# Substitutions in a nanobody against a bacterial DUF5405 protein

The target, a bacterial DUF5405 domain-containing protein (possibly one domain of it): MLDMKIEDYRITSDSRNIVLSKVRRDEEGNIRYTEAKEESRADIGYFQTISSCLKAIQRDYVLSEERTIKSIIEYKKALENITRQFEQACEIEEEK

The starting nanobody (VHH): QVQLQESGGGLEQAGDSLRLSCAASGLTFDINSFGWFRQAPGKEREFVAYISSIGARAYYTNSVKGRFTISRDNAKNTVYLQMNSLKPEDTAVYYCARESGYTSRGPDEAYDYWGQGTQVTVSS

Folding the sequences together gives this model.
Amino acid sequence: MLDMKIEDYRITSDSRNIVLSKVRRDEEGNIRYTEAKEESRADIGYFQTISSCLKAIQRDYVLSEERTIKSIIEYKKALENITRQFEQACEIEEEK
Amino acid sequence: QVQLQESGGGLEQAGDSLRLSCAASGLTFDINSFGWFRQAPGKEREFVAYISSIGARAYYTNSVKGRFTISRDNAKNTVYLQMNSLKPEDTAVYYCARESGYTSRGPDEAYDYWGQGTQVTVSS
Repeated sequence: MLDMKIEDYRITSDSRNIVLSKVRRDEEGNIRYTEAKEESRADIGYFQTISSCLKAIQRDYVLSEERTIKSIIEYKKALENITRQFEQACEIEEEK
Repeated sequence: QVQLQESGGGLEQAGDSLRLSCAASGLTFDINSFGWFRQAPGKEREFVAYISSIGARAYYTNSVKGRFTISRDNAKNTVYLQMNSLKPEDTAVYYCARESGYTSRGPDEAYDYWGQGTQVTVSS
């Protein structure tokens, strides 16, 4: 079962899919939690492979309303950063 | 071992400015997100500001919006909190914290490494 964290993205799995979701934050930036102390999340998509999930994260991360990317250099740096966070998340998952 | 070290605190007068620094080591700085928190005497620790891994998103508690600015310098592995228009209500120990790489169960687990804190005192 997957349980990976990349910025506000969460990558989990069910019996058939890789599930991509995004945590909800309040106006002060605090993660919203349910009464059961679980992160409040909005599903973004369902994928058969980690590769397709990562591409969706990269696209959403660049196009997010919460971001302003003003140059091709900033765009490339953001994608490289997300890829490195994915690599770190994979190392954490392997240690479980 | 992850270590966070705050510095820059001091005694200021209302209306003054002060910049806090948080030096981070033992982690890959530019893929981590950070927060600033504060704790006044006799009160619970409260959130102040948050900055995402590349600095594209920053959030602030309502009482500091427009006065405080969080920033980061990835070349120096340092997070900053610029505090302008200080008020006596800002008197607290200020802590830097690293957002956990794990999914958290409640807000108490959202940050896994904390600095020792730096005292900011603002006289009226």

The site had two parts. Target helices presented Tyr61, Ala78, Asn81, Arg84, Gln85, Gln88 and Ile92, mainly to the binder's CDR1 and CDR2 loops. A strand and nearby loops presented many charged residues, including Asp3, Lys5, Glu7, Asp8, Arg25 and Glu28, to CDR2, CDR3 and the framework.

Every structure and binding effect here was computed by a prediction model, and none was measured. Each trial was compared with the template, the best design up to that point. Numbering is sequential along each chain and follows no antibody scheme.

## Trial 1: Asp30Ile/Ser53Asn/Pro107Ala

In CDR1, Asp30 formed a salt bridge with target Arg84. Ser53 in CDR2 hydrogen-bonded to target Glu7, Asn81 and Gln85, and Pro107 in CDR3 lay against target Tyr33. Predicted affinity fell steeply, and the variant could not be placed reliably. Isoleucine cannot form the salt bridge, and asparagine may have fitted the serine's polar niche poorly.

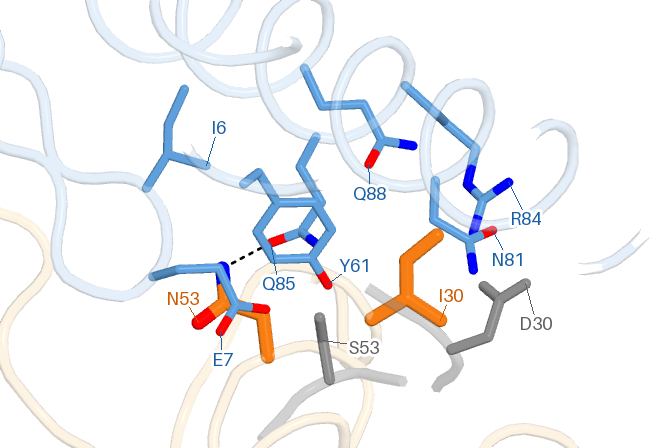
Ser53Asn and Asp30Ile near target Glu7, Asn81 and Arg84, with old side chains in gray, new ones in orange and target residues in blue. These views use one predicted model apiece and draw its polar contacts as dashes; the text follows the consensus of the predictions, so the two can differ.

## Trial 2: Ser53Arg/Arg105His/Pro107Asn

Ser53 and Pro107 were changed alongside CDR3's Arg105, which only grazed target Lys37. The variant was far inferior by the score. No dependable binding mode emerged. Arginine may have been too bulky among Ser53's partners, though either CDR3 substitution could have contributed.

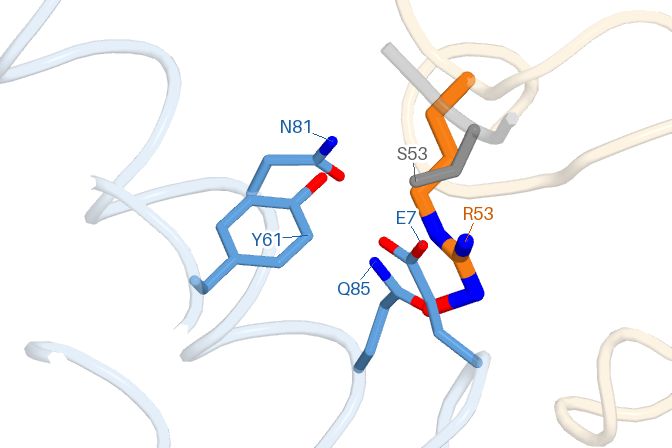
Ser53Arg with target Glu7, Tyr61, Asn81 and Gln85.

## Trial 3: Ile54Leu/Tyr102Arg/Gly106Ser

CDR2's Ile54 rested against target Tyr61, Ala78 and Asn81. In CDR3, Tyr102 touched target Ile92 and Lys96, while Gly106 shared a backbone hydrogen bond with target Lys37. Predicted affinity rose, and all three substitutions entered the template.

Leu54 kept the same neighbors, and Ser106 bonded through its backbone to target Tyr33. Arg102 retained the Ile92 contact and added a salt bridge to target Glu95, despite the like charge of Lys96 nearby. Arginine's long stem and charged tip plausibly suited this mixed surface, but its contribution was not isolated.

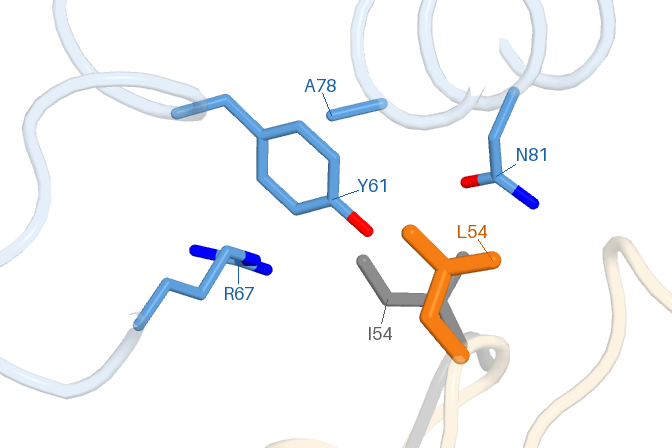
Ile54Leu with target Tyr61, Ala78 and Asn81.

## Trial 4: Ile31Asn/Pro107Ala

Ile31 in CDR1 lay along target Arg84, Gln85 and Gln88, and Pro107 met target Tyr33. By the score, this pair was much inferior to the template. Asn31 traded that packing for a hydrogen bond to Gln88, Ala107 hardly reached Tyr33, and binder Asp30 lost its salt bridge. Even polar helix residues offer carbon-rich stems, which isoleucine probably covered better.

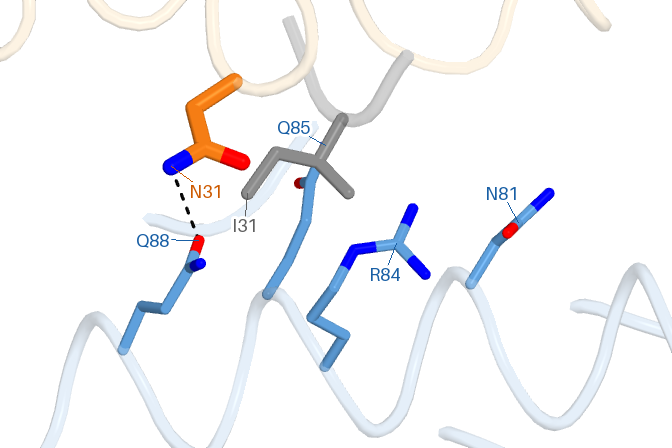
Ile31Asn with target Arg84, Gln85 and Gln88.

## Trial 5: Asp30Gln/Glu99Gln

Both binder acids had positive partners on the target: Arg84 for Asp30, and Lys5 and Arg25 for CDR3's Glu99. A large fall in predicted affinity followed. Gln30 kept a backbone bond to target Asn81 and Gln99 still touched Lys5, but their salt bridges vanished, as did those from binder Arg57 to target Glu7 and Asp8. Neutral amides apparently could not stand in for the charges.

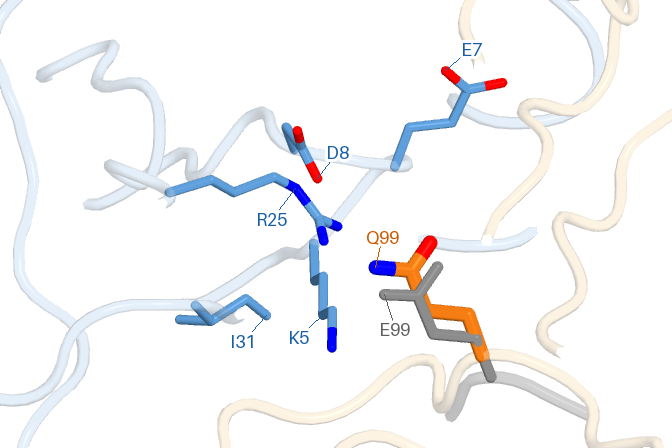
Glu99Gln with target Lys5, Glu7 and Arg25.

## Trial 6: Tyr59Asp/Gly101Ser

Tyr59 in CDR2 covered target Arg25 and Gly29, while Gly101 in CDR3 brushed target Lys5 and Ile92. The result was inferior by the score. Asp59 kept only the Gly29 contact, and Ser101 hydrogen-bonded to target Gln88. That bond may not have repaid the loss of the aromatic ring against Arg25.

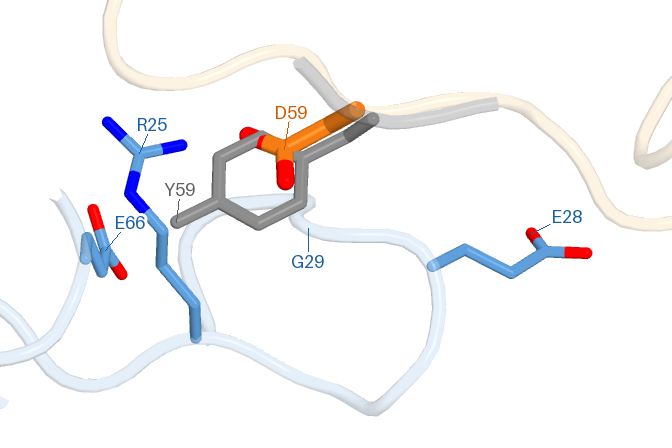
Tyr59Asp with target Arg25, Glu28 and Gly29.

## Trial 7: Arg57Leu/Gly101Arg/Ser106Thr

CDR2's Arg57 formed salt bridges with target Glu7, Asp8 and Glu66. Gly101 made little contact, and Ser106 bonded to target Tyr33. Predicted affinity dropped sharply. Leu57 merely packed against Glu66, Arg101 bonded to the backbone of target Gln85, and Thr106 scarcely met Tyr33. Leaving the acidic cluster without its positive partner was a likely cost.

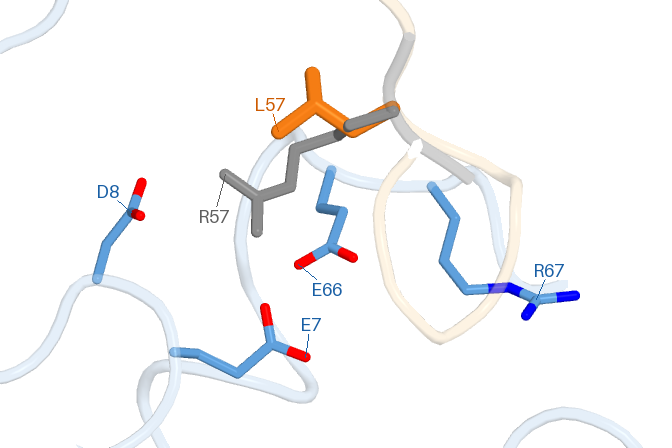
Arg57Leu with target Glu7, Asp8 and Glu66.

## Trial 8: Gly101Ile/Ser106Arg

Gly101 offered no side chain to nearby target Ile92, and Ser106 held its backbone bond to target Tyr33. This variant was superior by the score and became the template.

Ile101 packed against target Gln88 and Ile92, plausibly filling space that glycine had left open. Arg106 only skimmed target Tyr33, Ala36 and Lys37, but its neighbor Arg105 gained a backbone hydrogen bond with target Glu39, and framework Phe47 met target Asn30. The benefit could have come from new packing, a repositioned loop or both.

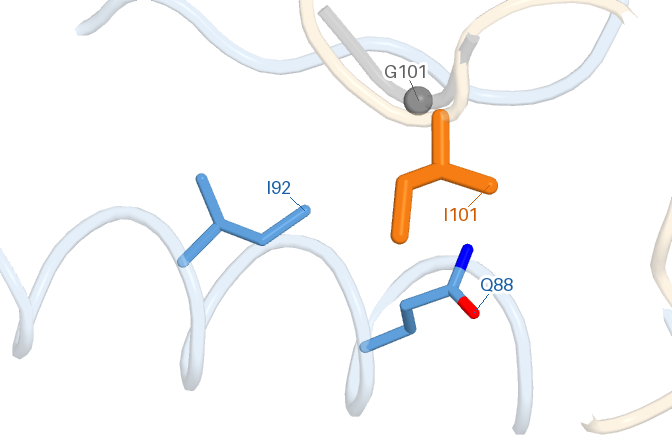
Gly101Ile with target Gln88 and Ile92.

## Trial 9: Ser52Leu/Ser100Asn

Ser52 in CDR2 sat at the edge of target Glu7, and the backbone of Ser100 in CDR3 bonded to target Lys5. With both enlarged, predicted affinity fell a long way. The complex had no trustworthy arrangement, so crowding at either position remained only a possible explanation.

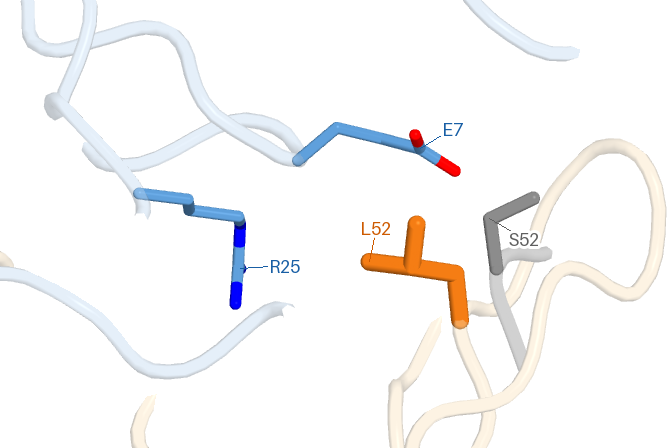
Ser52Leu with target Glu7 and Arg25.

## Trial 10: Ile101Leu/Arg106Ser

Ile101 lay against target Gln88 and Ile92, whereas Arg106 made only glancing contacts. Predicted affinity fell. Leu101 touched the same residues and Ser106 regained its bond to target Tyr33, but the backbone bond between binder Arg105 and target Glu39 disappeared. This suggested that position 106 might act through loop shape, although isoleucine's branching could also have mattered.

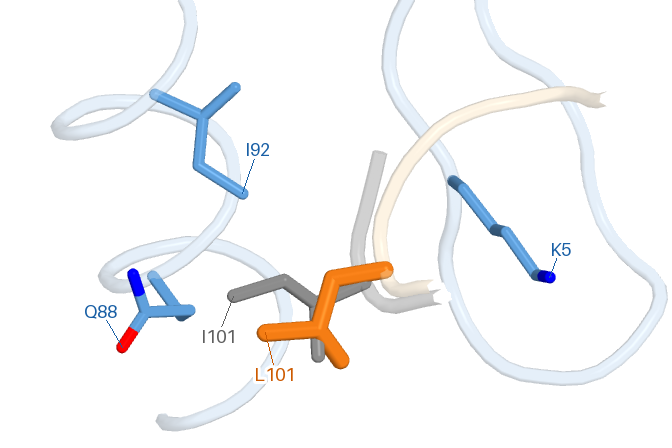
Ile101Leu with target Lys5, Gln88 and Ile92.

## Trial 11: Ile31Thr/Leu54Ile/Thr103Phe

Ile31 and Leu54 packed against the target's helices, and CDR3's Thr103 hydrogen-bonded to target Asp3. The score placed the variant far below the template, and its position on the target was uncertain. Isoleucine at 54 had supported a well-defined complex in the starting design, so suspicion fell more on the smaller residue at 31 or the bulky ring beside Asp3.

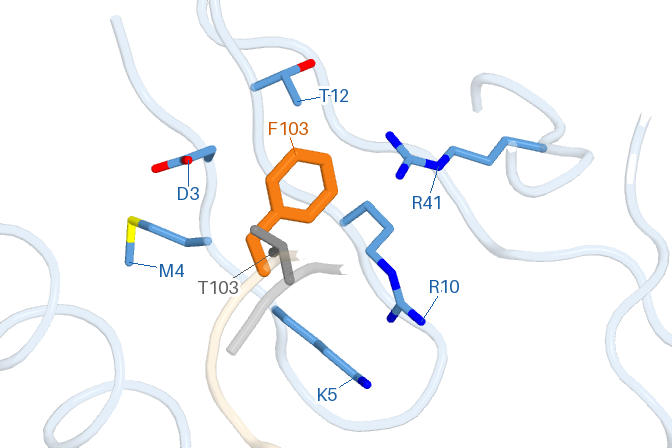
Thr103Phe with target Asp3, Lys5 and Arg41.

## Trial 12: Arg102Tyr/Arg106Gly

Arg102 touched target Ile92 and paired with target Glu95, while Arg106 lightly met the loop around target Lys37. Restoring both starting residues proved much inferior by the score. Tyr102 kept the Ile92 contact and made a backbone bond to target Lys5, and Gly106 bonded to target Tyr33 and Lys37. These gains apparently did not offset losing the Glu95 salt bridge and binder Arg105's bond to target Glu39.

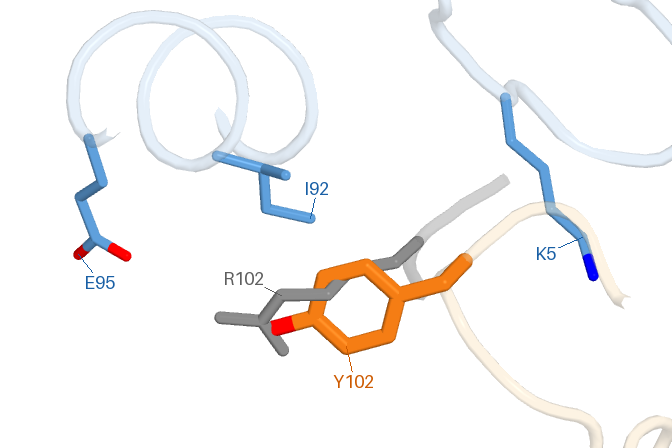
Arg102Tyr with target Lys5, Ile92 and Glu95.

## Trial 13: Asp30Glu/Arg57Trp/Tyr59Phe

Asp30 paired with target Arg84, and Arg57 now bridged target Glu7, Asp8 and Glu65. Tyr59 lay over target Arg25 and Gly29. Predicted affinity fell heavily, leaving no credible model of the complex. Two substitutions were conservative, making tryptophan the likeliest cause, since it brought bulk and no charge to the acidic cluster.

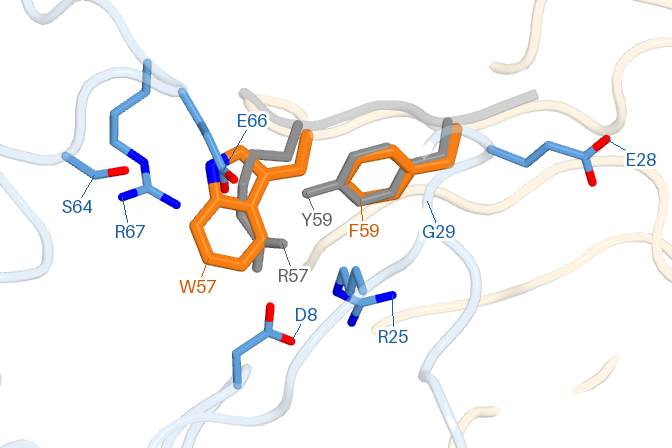
Arg57Trp and Tyr59Phe with target Asp8, Arg25, Glu28 and Glu66.

## Trial 14: Ala56Gly/Arg102Tyr/Arg106Gly

Ala56 in CDR2 touched target Thr68, Arg102 paired with target Glu95, and Arg106 skirted target Lys37. The variant was inferior by the score, though less so than that of trial 12. Gly56 had no steady contact, Tyr102 packed against target Ile92, and Gly106 bonded to Lys37. The links to Glu95 and Glu39 were again missing. Binder Leu54 gained contacts with target Glu7 and Ile82, so a more flexible CDR2 may have softened the loss.

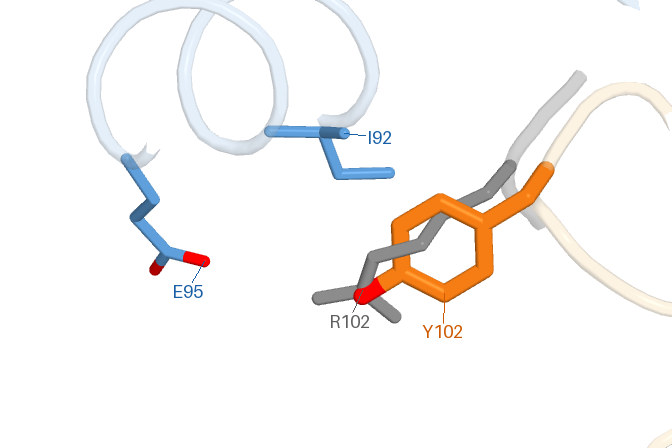
Arg102Tyr with target Ile92 and Glu95.

## Trial 15: Ser33Tyr/Arg105Ile/Arg106Lys

Ser33 in CDR1 just reached target Glu7. Arg105 bonded through its backbone to target Glu39, close to the like-charged Arg41, and Arg106 made light contacts. There was a steep decline in predicted affinity. No reliable structure was available to explain it, though tyrosine may have crowded Glu7.

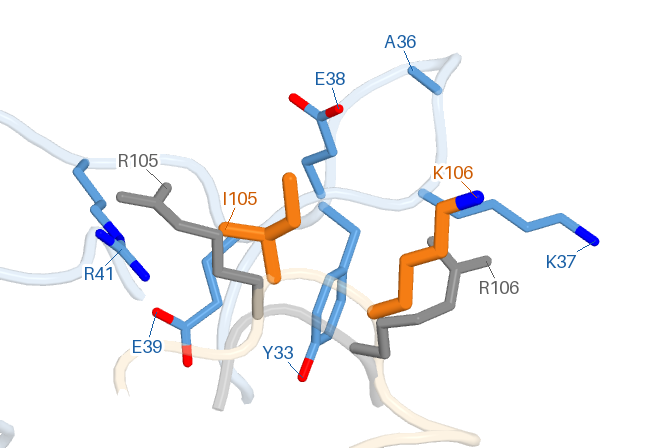
Arg105Ile and Arg106Lys with target Tyr33, Lys37, Glu39 and Arg41.

## Trial 16: Ser52Pro/Ser53Gly/Ile101Leu

Ser52 bordered target Glu7, Ser53 bonded to Glu7, Asn81 and Gln85, and Ile101 covered target Gln88 and Ile92. The combination was far inferior by the score and could not be docked with confidence. Leu101 had allowed a defined complex in trial 10, which pointed toward CDR2. Glycine removed a well-connected hydroxyl, and proline may have distorted the loop.

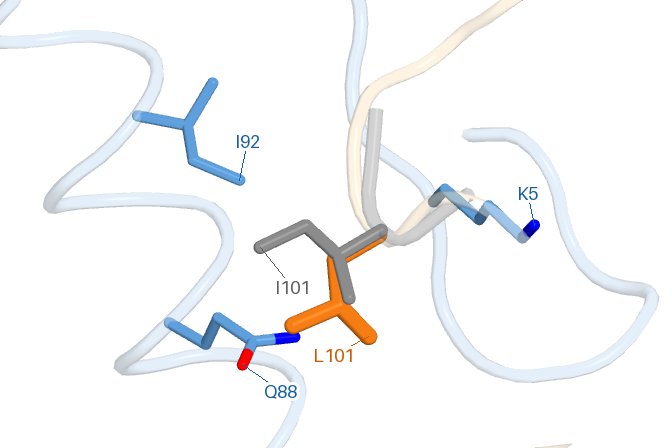
Ile101Leu with target Lys5, Gln88 and Ile92, the variant laid onto the earlier design's pose.

## Trial 17: Asp30Asn/Tyr50Trp

Asp30 engaged target Asn81 and Arg84, and CDR2's Tyr50 leaned on target Arg25. Predicted affinity fell markedly. Asn30 lost the salt bridge and made a backbone bond to target Gln85, while Trp50 hardly touched Arg25. Binder Ile31, Ser53 and Leu54 each lost a helix contact, suggesting that the nanobody had shifted.

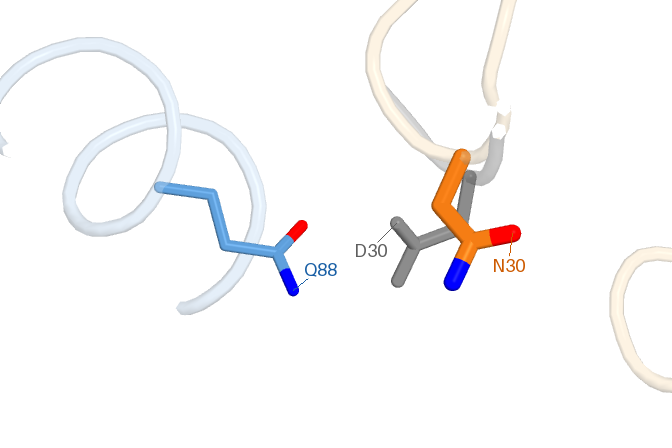
Asp30Asn with target Gln88, the old binder laid onto the new pose.

## Trial 18: Tyr50Phe/Arg102Asn

Tyr50 met target Arg25, and Arg102 spanned target Ile92 and Glu95. By the score, the variant was greatly inferior. Phe50 held no steady contact, and Asn102 only brushed target Lys5 and Ile92. Asparagine probably lacked both the reach and the charge for this patch, and the missing tyrosine hydroxyl may have added to the loss.

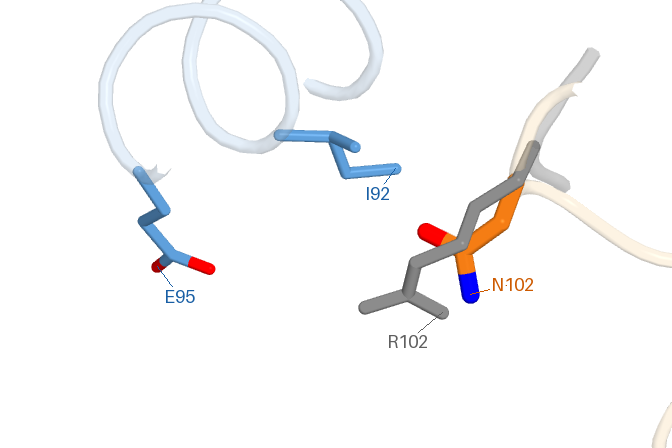
Arg102Asn with target Ile92 and Glu95.

## The final design

The best design came from trial 8 and carried Ile54Leu/Gly101Ile/Tyr102Arg/Gly106Arg relative to the start. Its predicted affinity was far higher than that of the starting nanobody, and its interface was modelled with confidence.

Final sequence: QVQLQESGGGLEQAGDSLRLSCAASGLTFDINSFGWFRQAPGKEREFVAYISSLGARAYYTNSVKGRFTISRDNAKNTVYLQMNSLKPEDTAVYYCARESIRTSRRPDEAYDYWGQGTQVTVSS

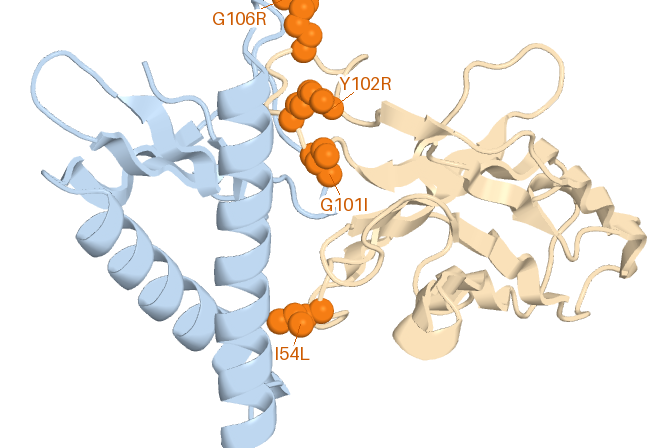
The final complex, with the target in pale blue, the binder in pale orange and side chains that differ from the start as orange spheres.

## What this target wants

Because substitutions always came in groups, preferences at single positions remained inferences. The predictions favored matched charges: binder Asp30 against target Arg84, Glu99 against Lys5 and Arg25, Arg57 against the Glu7, Asp8 and Glu65 cluster, and Arg102 against Glu95.

On the target's helices, they favored aliphatic side chains, with binder Ile31 along Arg84, Gln85 and Gln88, Leu54 against Tyr61 and Ala78, and Ile101 over Gln88 and Ile92. Tyrosines at binder positions 50 and 59 suited target Arg25. Small hydroxyl-bearing residues suited the polar contacts, with Ser53 among target Glu7, Asn81 and Gln85, and Thr103 beside Asp3. Arg106 was favored despite its sparse contacts, perhaps for its effect on CDR3's shape.

The predictions argued against neutralizing the paired charges, giving up helix packing for a lone hydrogen bond, or adding bulk at the binder serines around target Glu7.